Student: The target is a DUF2258 domain-containing protein: MKETFWESFMPLTQRFKISPTSKGAIFKLKRWFYLNFFTKISAEVKERNKQAWLELSRRLIDEINRRGASDKPARITLEYEKGANNEFTPLRATVELMEIKPLEVFTIELGKEERKVEEKTGEAEILKAQLSQLLKKAQELGISVEELIKRQS

The starting minibinder is: SSEFEEFLIDMLEFLIESVEVSGVSLEEALSALIQFIEAYENGEITPDELLIAFIRYLDEADDGSDDEDQ

Predicted starting complex, target first:
């Protein structure tokens, strides 16, 4: 069997769309990582991959925060290696930071419409019911409601 | 129990991030999460499948699932 060492060194590239914010760009990268490198793999590789992701994420967040750019539109391009056992090794992340400026603001008057208040009230009641269902299911599964609340801070 | 608790925590973190950074509707995301948890409780999906399904839902809700530089 011929093994070519340079073939195991060739990086892969994932190019993402422009996101409206840098936080959104990082979150899209997080979703991509979990879909491709966190499920259906051994516990040892999963832990390794999560540590690689946490380091990548930490460095991206640090650099974006240092530039005060968390709300700036951004595109991330990631170069990485994928091991034979689905090991994730990030090699280089490139972040393009951008600005969005309005060209013009104009208003069209179409008449009187007073529907927002009622929709907003209904949404709040639906949200309460859904949250109650989630908390009830967490209790049925033996998950501490106190721990769920703590993790949100 | 510990394995599923970790997945539930991960999913809640994804939910919060999706609302905060992507502007996804909290109501719709909670409804989807509840439906996926019900499928898990009914034995229809595994914990990994639950996490994948929820993340894919969030991708579609963000409109960022279509990478335009294909």
């Amino acid at each position: 069997m011929k093994e070519t060492f340079w073939e195991s060194f060739m990086p892969l590239t994932q190019r993402f769309k422009i996101s409206p914010t840098s936080k959104g760009a990082i979150f899209k990268l997080k979703r991509w990582f979990y879909l491709n490198f966190f499920t259906k793999i051994s516990a040892e590789v999963k832990e390794r991959n999560k540590q690689a992701w946490l380091e990548l994420s930490r460095r991206l967040i640090d650099e974006i925060n240092r530039r005060g750019a968390s709300d700036k539109p951004a595109r991330i391009t990631l170069e990485y290696e994928k091991g034979a056992n689905n090991e994730f090794t990030p090699l280089r992340a490139t972040v393009e930071l951008m600005e969005i400026k309005p060209l013009e603001v104009f208003t069209i008057e179409l008449g009187k419409e007073e529907r927002k208040v009622e929709e907003k009230t209904g949404e709040a009641e639906i949200l309460k019911a859904q949250l109650s269902q989630l908390l009830k299911k967490a209790q049925e599964l033996g998950i501490s409601v106190e721990e769920l609340i703590k993790r949100q801070s | 129990s510990s394995e599923f608790e970790e997945f539930l925590i991960d999913m809640l973190e994804f939910l919060i991030e999706s609302v905060e950074v992507s502007g996804v509707s909290l109501e719709e995301a909670l409804s989807a999460l509840i439906q996926f948890i019900e499928a898990y409780e009914n034995g229809e999906i595994t914990p990994d499948e639950l996490l994948i399904a929820f993340i894919r839902y969030l991708d579609e809700a963000d409109d960022g699932s279509d990478d335009e530089d294909q």

Tutor: All structures and binding outcomes here are computed predictions, not measurements.

Student: Is Phe14→Tyr in the binder bad news for binding?

Tutor: Yes, predicted binding suffers. Phe14, in helix 1, nestles among the target's Phe27, Lys30, Arg31 and Tyr34. With tyrosine, the binder cannot be placed reliably, so a poor fit for the added hydroxyl is only a guess.

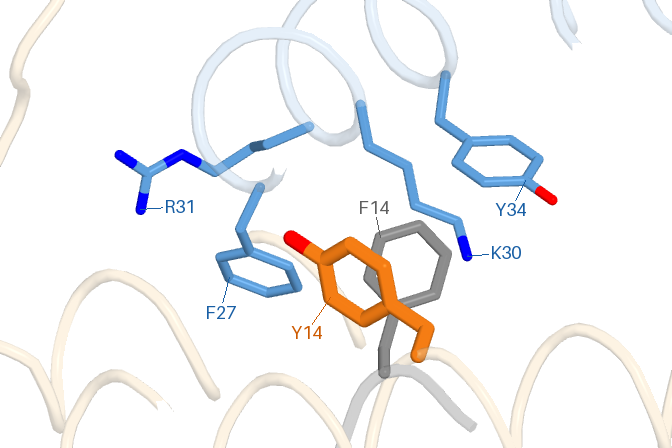
Phe14→Tyr, with the old side chain gray, the new one orange, and target Phe27, Lys30, Arg31 and Tyr34 blue. In every panel, a dashed line is a polar contact in that particular model; only those that persist from model to model count as bonds in the text.

Student: If the binder carried Glu5→Arg/Val21→Ile/Asp66→Ala, would binding get stronger?

Tutor: No, it is expected to stay about the same. Arg5 adds a salt bridge to target Glu147, but Ile21 loses target Gly24 and Phe27, and Ala66 drops a backbone hydrogen bond to target Lys17. Gains and losses may cancel.

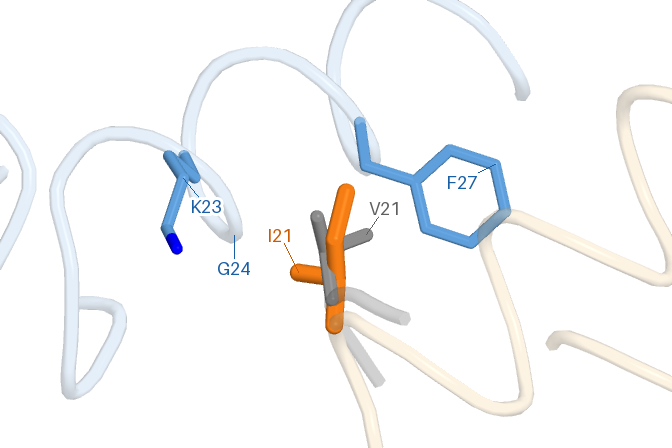
Val21→Ile with target Lys23, Gly24 and Phe27.

Student: If Glu41→Leu were the only difference, would binding remain the same?

Tutor: Yes, roughly, in the prediction. In helix 2, Glu41 pairs with target Lys137 but sits near the like-charged target Glu140. Leucine makes no lasting contact, and the binder shifts. Removing an attraction and a repulsion together may even out.

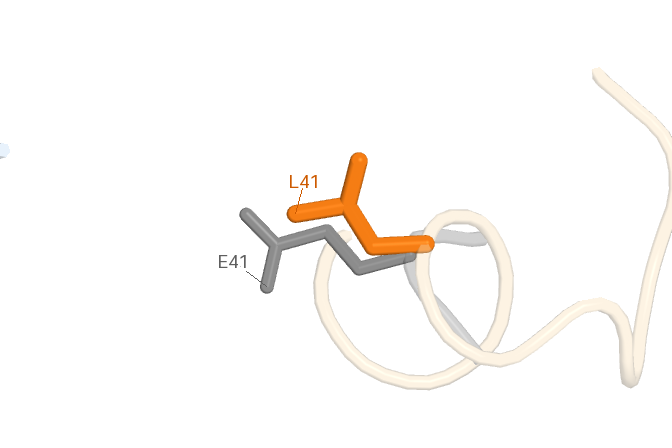
Glu41→Leu, with the old binder laid onto the new pose and no target residue close enough to draw.

Student: What does Asp69→His do to the strength of the complex?

Tutor: Nothing notable, as modelled. This loop aspartate only grazes target Arg75, and histidine finds no stable partner, so little seems at stake.

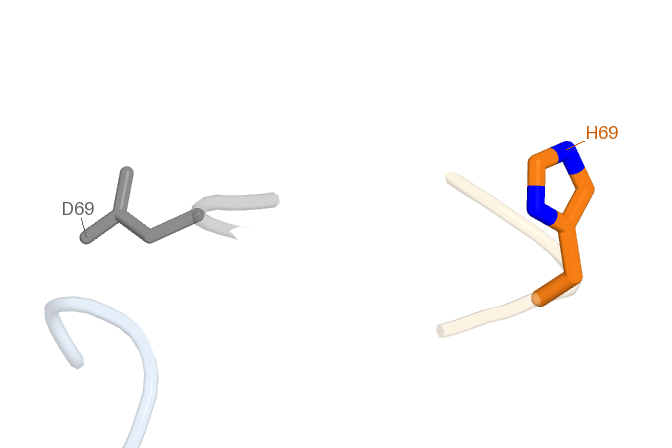
Asp69→His, with the old binder overlaid on the new pose and no target residue nearby.

Student: Does the Leu12→Ala variant lose affinity?

Tutor: No, predicted affinity is preserved. Leu12 in helix 1 rests against target Leu148, which the shorter alanine hardly reaches. That hydrophobic contact appears dispensable here.

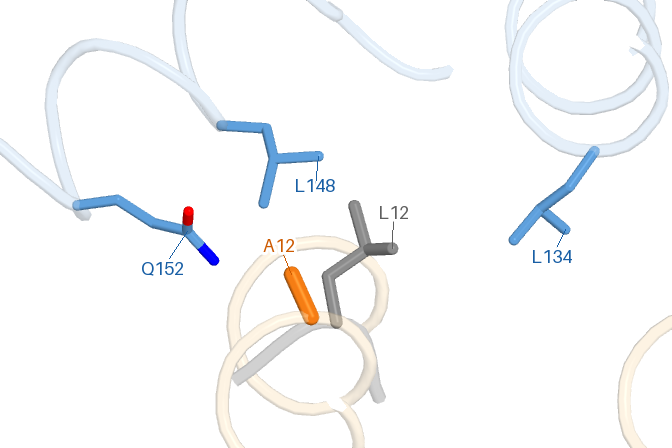
Leu12→Ala with target Leu134, Leu148 and Gln152.

Student: Good or bad for binding: Asp69→Asn?

Tutor: Neither, by prediction. The loop loses a charge and its faint touch on target Arg75, again suggesting that this position contributes little.

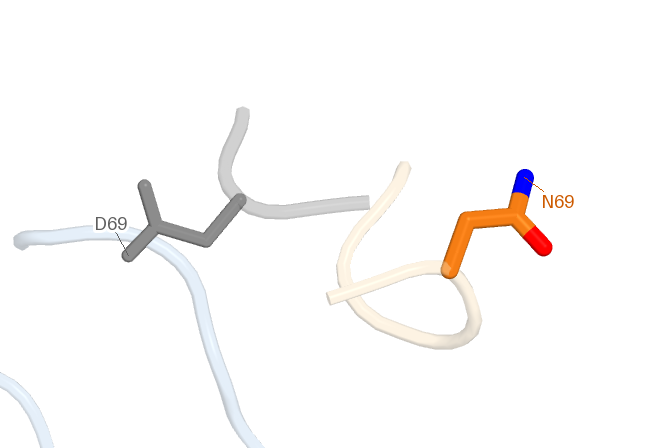
Asp69→Asn, with the old binder overlaid on the new pose and no target residue nearby.

Student: Is Leu30→Phe bad news?

Tutor: No, the prediction is neutral. This helix 2 residue trades target Gln130 for Leu134, a reasonable partner for a nonpolar ring, but contacts lost elsewhere may offset any benefit.

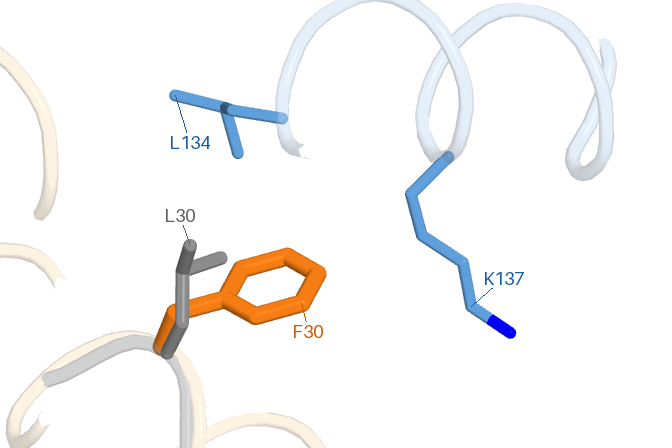
Leu30→Phe with target Leu134 and Lys137, the old binder overlaid on the new pose.

Student: Would Leu26→Val/Glu27→Ile/Asp59→Gly make binding stronger?

Tutor: No, it is predicted to weaken. Ile27 adds contact with target Glu123, but Val26 scarcely reaches target Leu127, and Gly59 gives up a salt bridge to target Arg31. Glycine may also loosen helix 3, though no single substitution can be blamed.

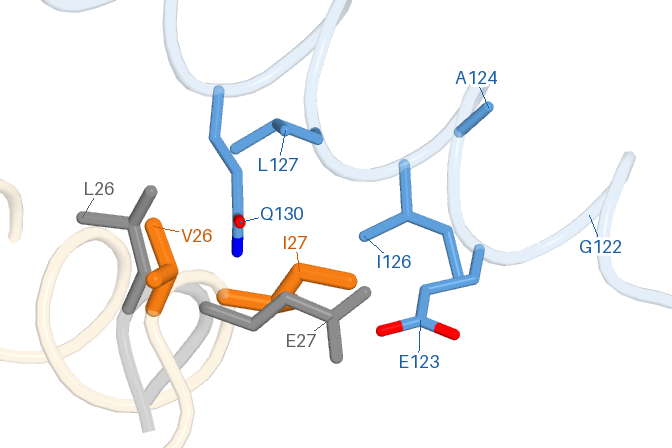
Glu27→Ile and Leu26→Val with target residues including Glu123, Ile126, Leu127 and Gln130.

Student: With Asp10→Tyr alone, would binding remain the same?

Tutor: No, computed binding increases. Asp10 in helix 1 only skims the target's Tyr34, Phe38 and Lys50. Tyrosine lies against both rings and hydrogen-bonds to the lysine, so its reach and polar tip probably suit this aromatic patch. This variant replaces the start as the working design.

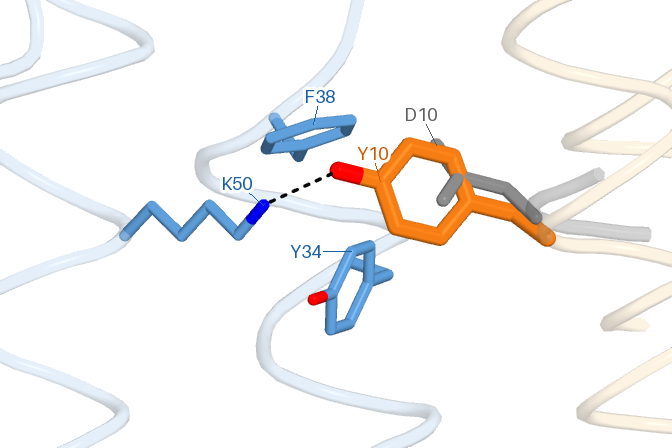
Asp10→Tyr with target Tyr34, Phe38 and Lys50.

Student: What does Leu51→Phe do to the complex?

Tutor: It strengthens it, as modelled. In the working design, Leu51 of helix 3 meets target Thr39. Phenylalanine also reaches target Tyr34 and Phe38, plausibly covering more of the same aromatic patch. It is carried forward.

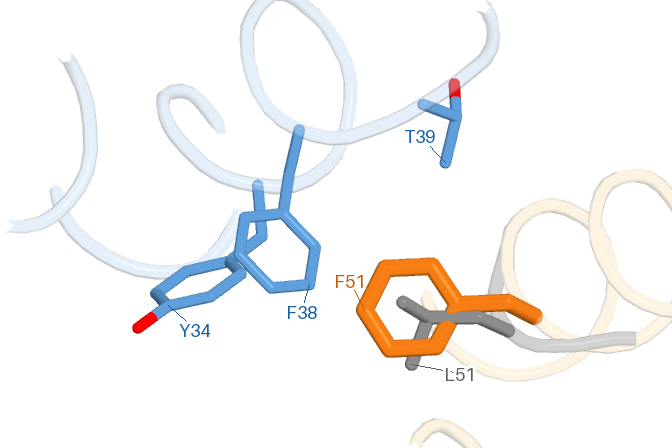
Leu51→Phe with target Tyr34, Phe38 and Thr39.

Student: Does the Phe14→Trp variant lose affinity?

Tutor: Yes, predicted affinity falls sharply. Tryptophan keeps the same target neighbours, but binder Glu6 loses its salt bridge to target Lys46, and binder Phe7 leaves target Phe38 and Thr39. The larger ring may lever that end of helix 1 away. Phe14 stays.

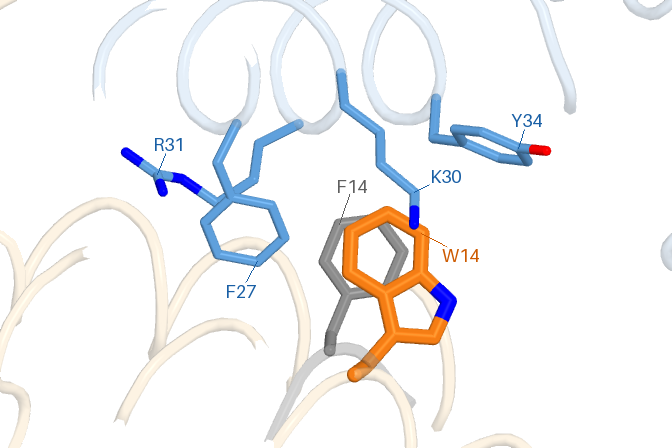
Phe14→Trp with target Phe27, Lys30, Arg31 and Tyr34.

Student: Good or bad: Glu5→Arg/Glu13→Asp/Ile34→Leu?

Tutor: Good, the prediction says. Arg5 keeps target Ile143 and adds a salt bridge to Glu147 and hydrogen bonds to the backbone of Leu141 and Gly142. Where Glu13 only brushes the target, Asp13 pairs with its Lys30 and Arg151 and hydrogen-bonds to its Gln152 backbone. Leu34 keeps target Gln133 while exchanging Lys137 for Gln130 and Leu134.

Better charge pairing is a plausible reason, but no substitution is isolated, and Arg5 also appears in an earlier neutral variant. All three enter the working design.

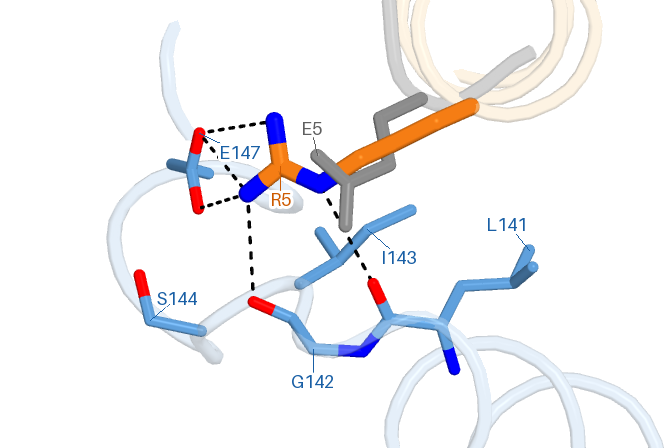
Glu5→Arg with target Leu141, Gly142, Ile143, Ser144 and Glu147.

Student: Is Ile16→Leu/Ser18→Ala/Asp69→Asn bad news?

Tutor: No, computed binding is about level. Binder positions 16 and 69 have no persistent target contact before or after, and Ala18 meets target Phe27 as serine does. These substitutions are not kept.

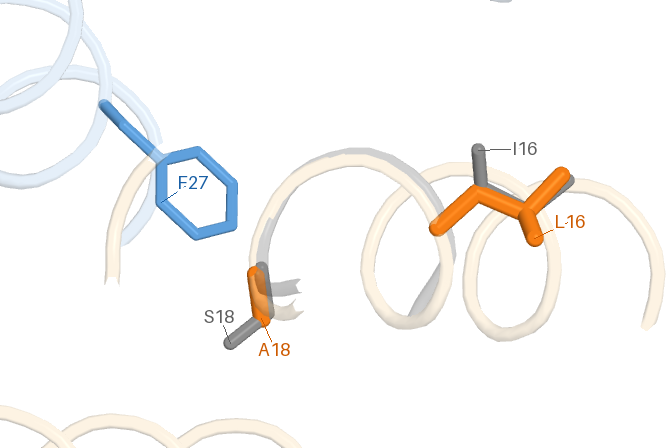
Ser18→Ala and Ile16→Leu with target Phe27.

Student: If the binder carried Phe7→Leu, would it bind more strongly?

Tutor: No, expected binding is about the same. Leucine lets go of target Thr39 but holds Phe38, so a smaller hydrophobic side chain seems sufficient. The working design retains Phe7.

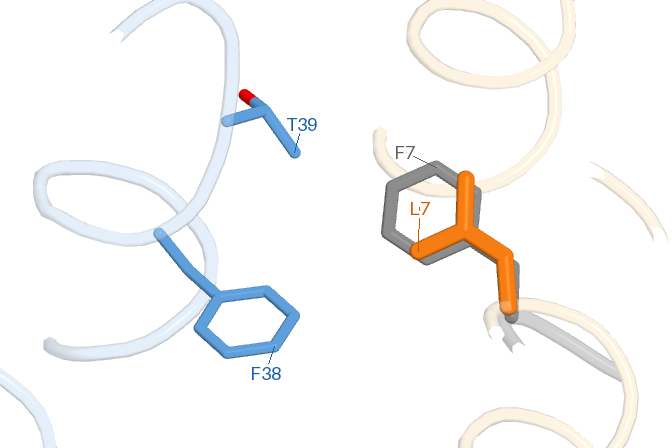
Phe7→Leu with target Phe38 and Thr39.

Student: If Glu17→Pro were the only difference, would binding hold steady?

Tutor: No, it is predicted to drop steeply. Proline still touches target Phe27 but cannot form glutamate's salt bridges to target Lys30 and Arg151. Lacking a backbone amide hydrogen, it may also distort helix 1. Either effect could contribute, and Glu17 stays.

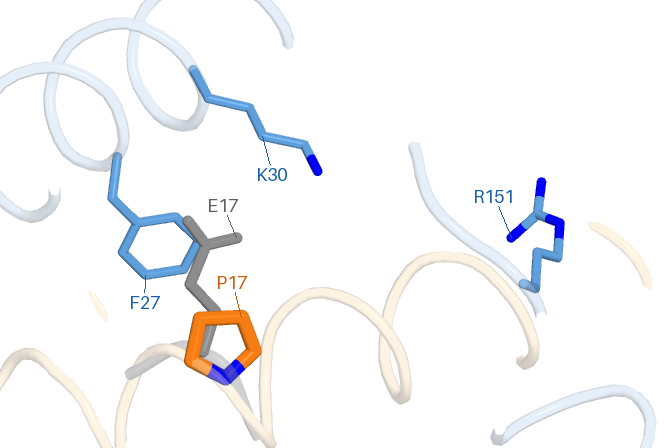
Glu17→Pro with target Phe27, Lys30 and Arg151.

Student: What does Asp48→Asn do to the strength of the complex?

Tutor: It weakens it in the prediction. Asp48 in helix 3 contacts target Thr39 and Lys40, while asparagine keeps only Lys40. Losing a negative charge near that lysine may matter, although no salt bridge is modelled there. Asp48 remains.

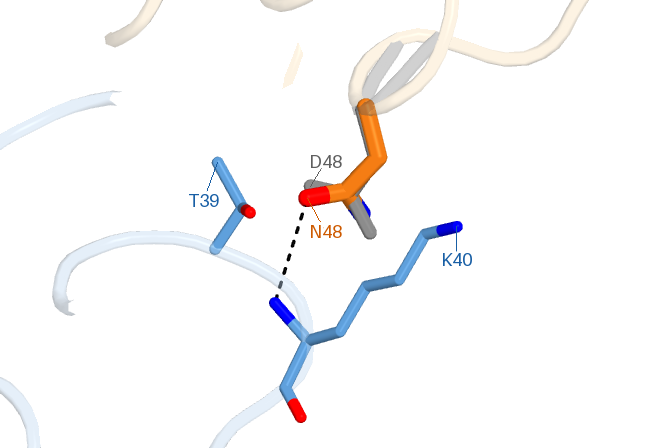
Asp48→Asn with target Thr39 and Lys40.

Student: Does the Ile9→Val variant lose affinity?

Tutor: No, computed affinity holds. Valine preserves this helix 1 position's contacts with target Ile143 and Gln152 and adds Glu147, so isoleucine's extra carbon seems unnecessary. The working design is unchanged.

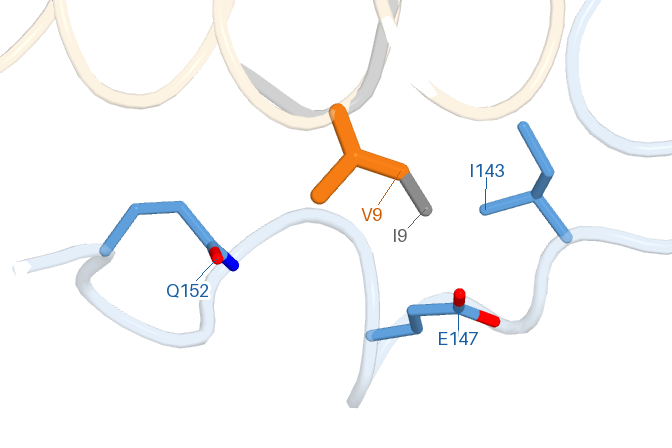
Ile9→Val with target Ile143, Glu147 and Gln152.

Student: Good or bad on the current working design: Phe14→Tyr?

Tutor: Bad, with a large predicted loss. Tyrosine stays against target Phe27, Arg31 and Tyr34 but loses Lys30. Binder Tyr10 also parts from target Tyr34, and binder Arg5 loses its hydrogen bond to target Leu141. Together with the earlier tyrosine and tryptophan variants, this suggests a site with little room beyond phenylalanine.

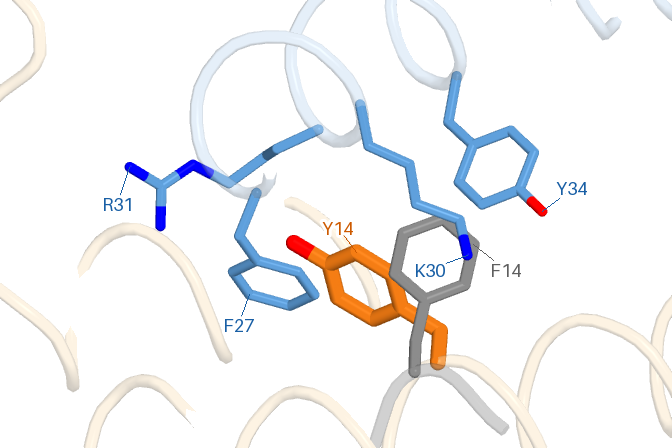
Phe14→Tyr with target Phe27, Lys30, Arg31 and Tyr34.

Student: Which design comes out best overall?

Tutor: The one carrying Glu5→Arg/Asp10→Tyr/Glu13→Asp/Ile34→Leu/Leu51→Phe, which is predicted to bind far better than the start and has a confidently modelled interface: SSEFREFLIYMLDFLIESVEVSGVSLEEALSALLQFIEAYENGEITPDELFIAFIRYLDEADDGSDDEDQ

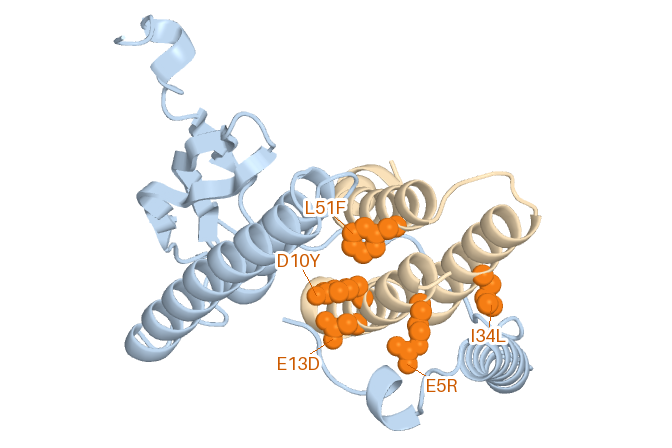
The final complex, with the target pale blue, the binder pale orange, and side chains that differ from the start as orange spheres.

Student: So what does this target want from a binder?

Tutor: The predictions favor aromatic side chains against the target's Tyr34 and Phe38. Binder Tyr10 and Phe51 each help as single substitutions, with Tyr10 also hydrogen-bonding to target Lys50. At binder position 14, they favor phenylalanine over both larger rings tried.

Around that core they favor complementary charges: binder Asp13 and Glu17 facing target Lys30 and Arg151, Asp48 near target Lys40, Asp59 against target Arg31, and Arg5 beside target Glu147. Support for Arg5, Asp13 and Asp59 comes only from combined substitutions, as does that for the binder's hydrophobic Leu26 and Leu34.

Binder positions 7, 9 and 12 tolerate smaller nonpolar residues, and loop position 69 seems to matter little. The changes to avoid are extra bulk at 14, proline at 17, removing the charge at 48 and, less certainly, glycine at 59.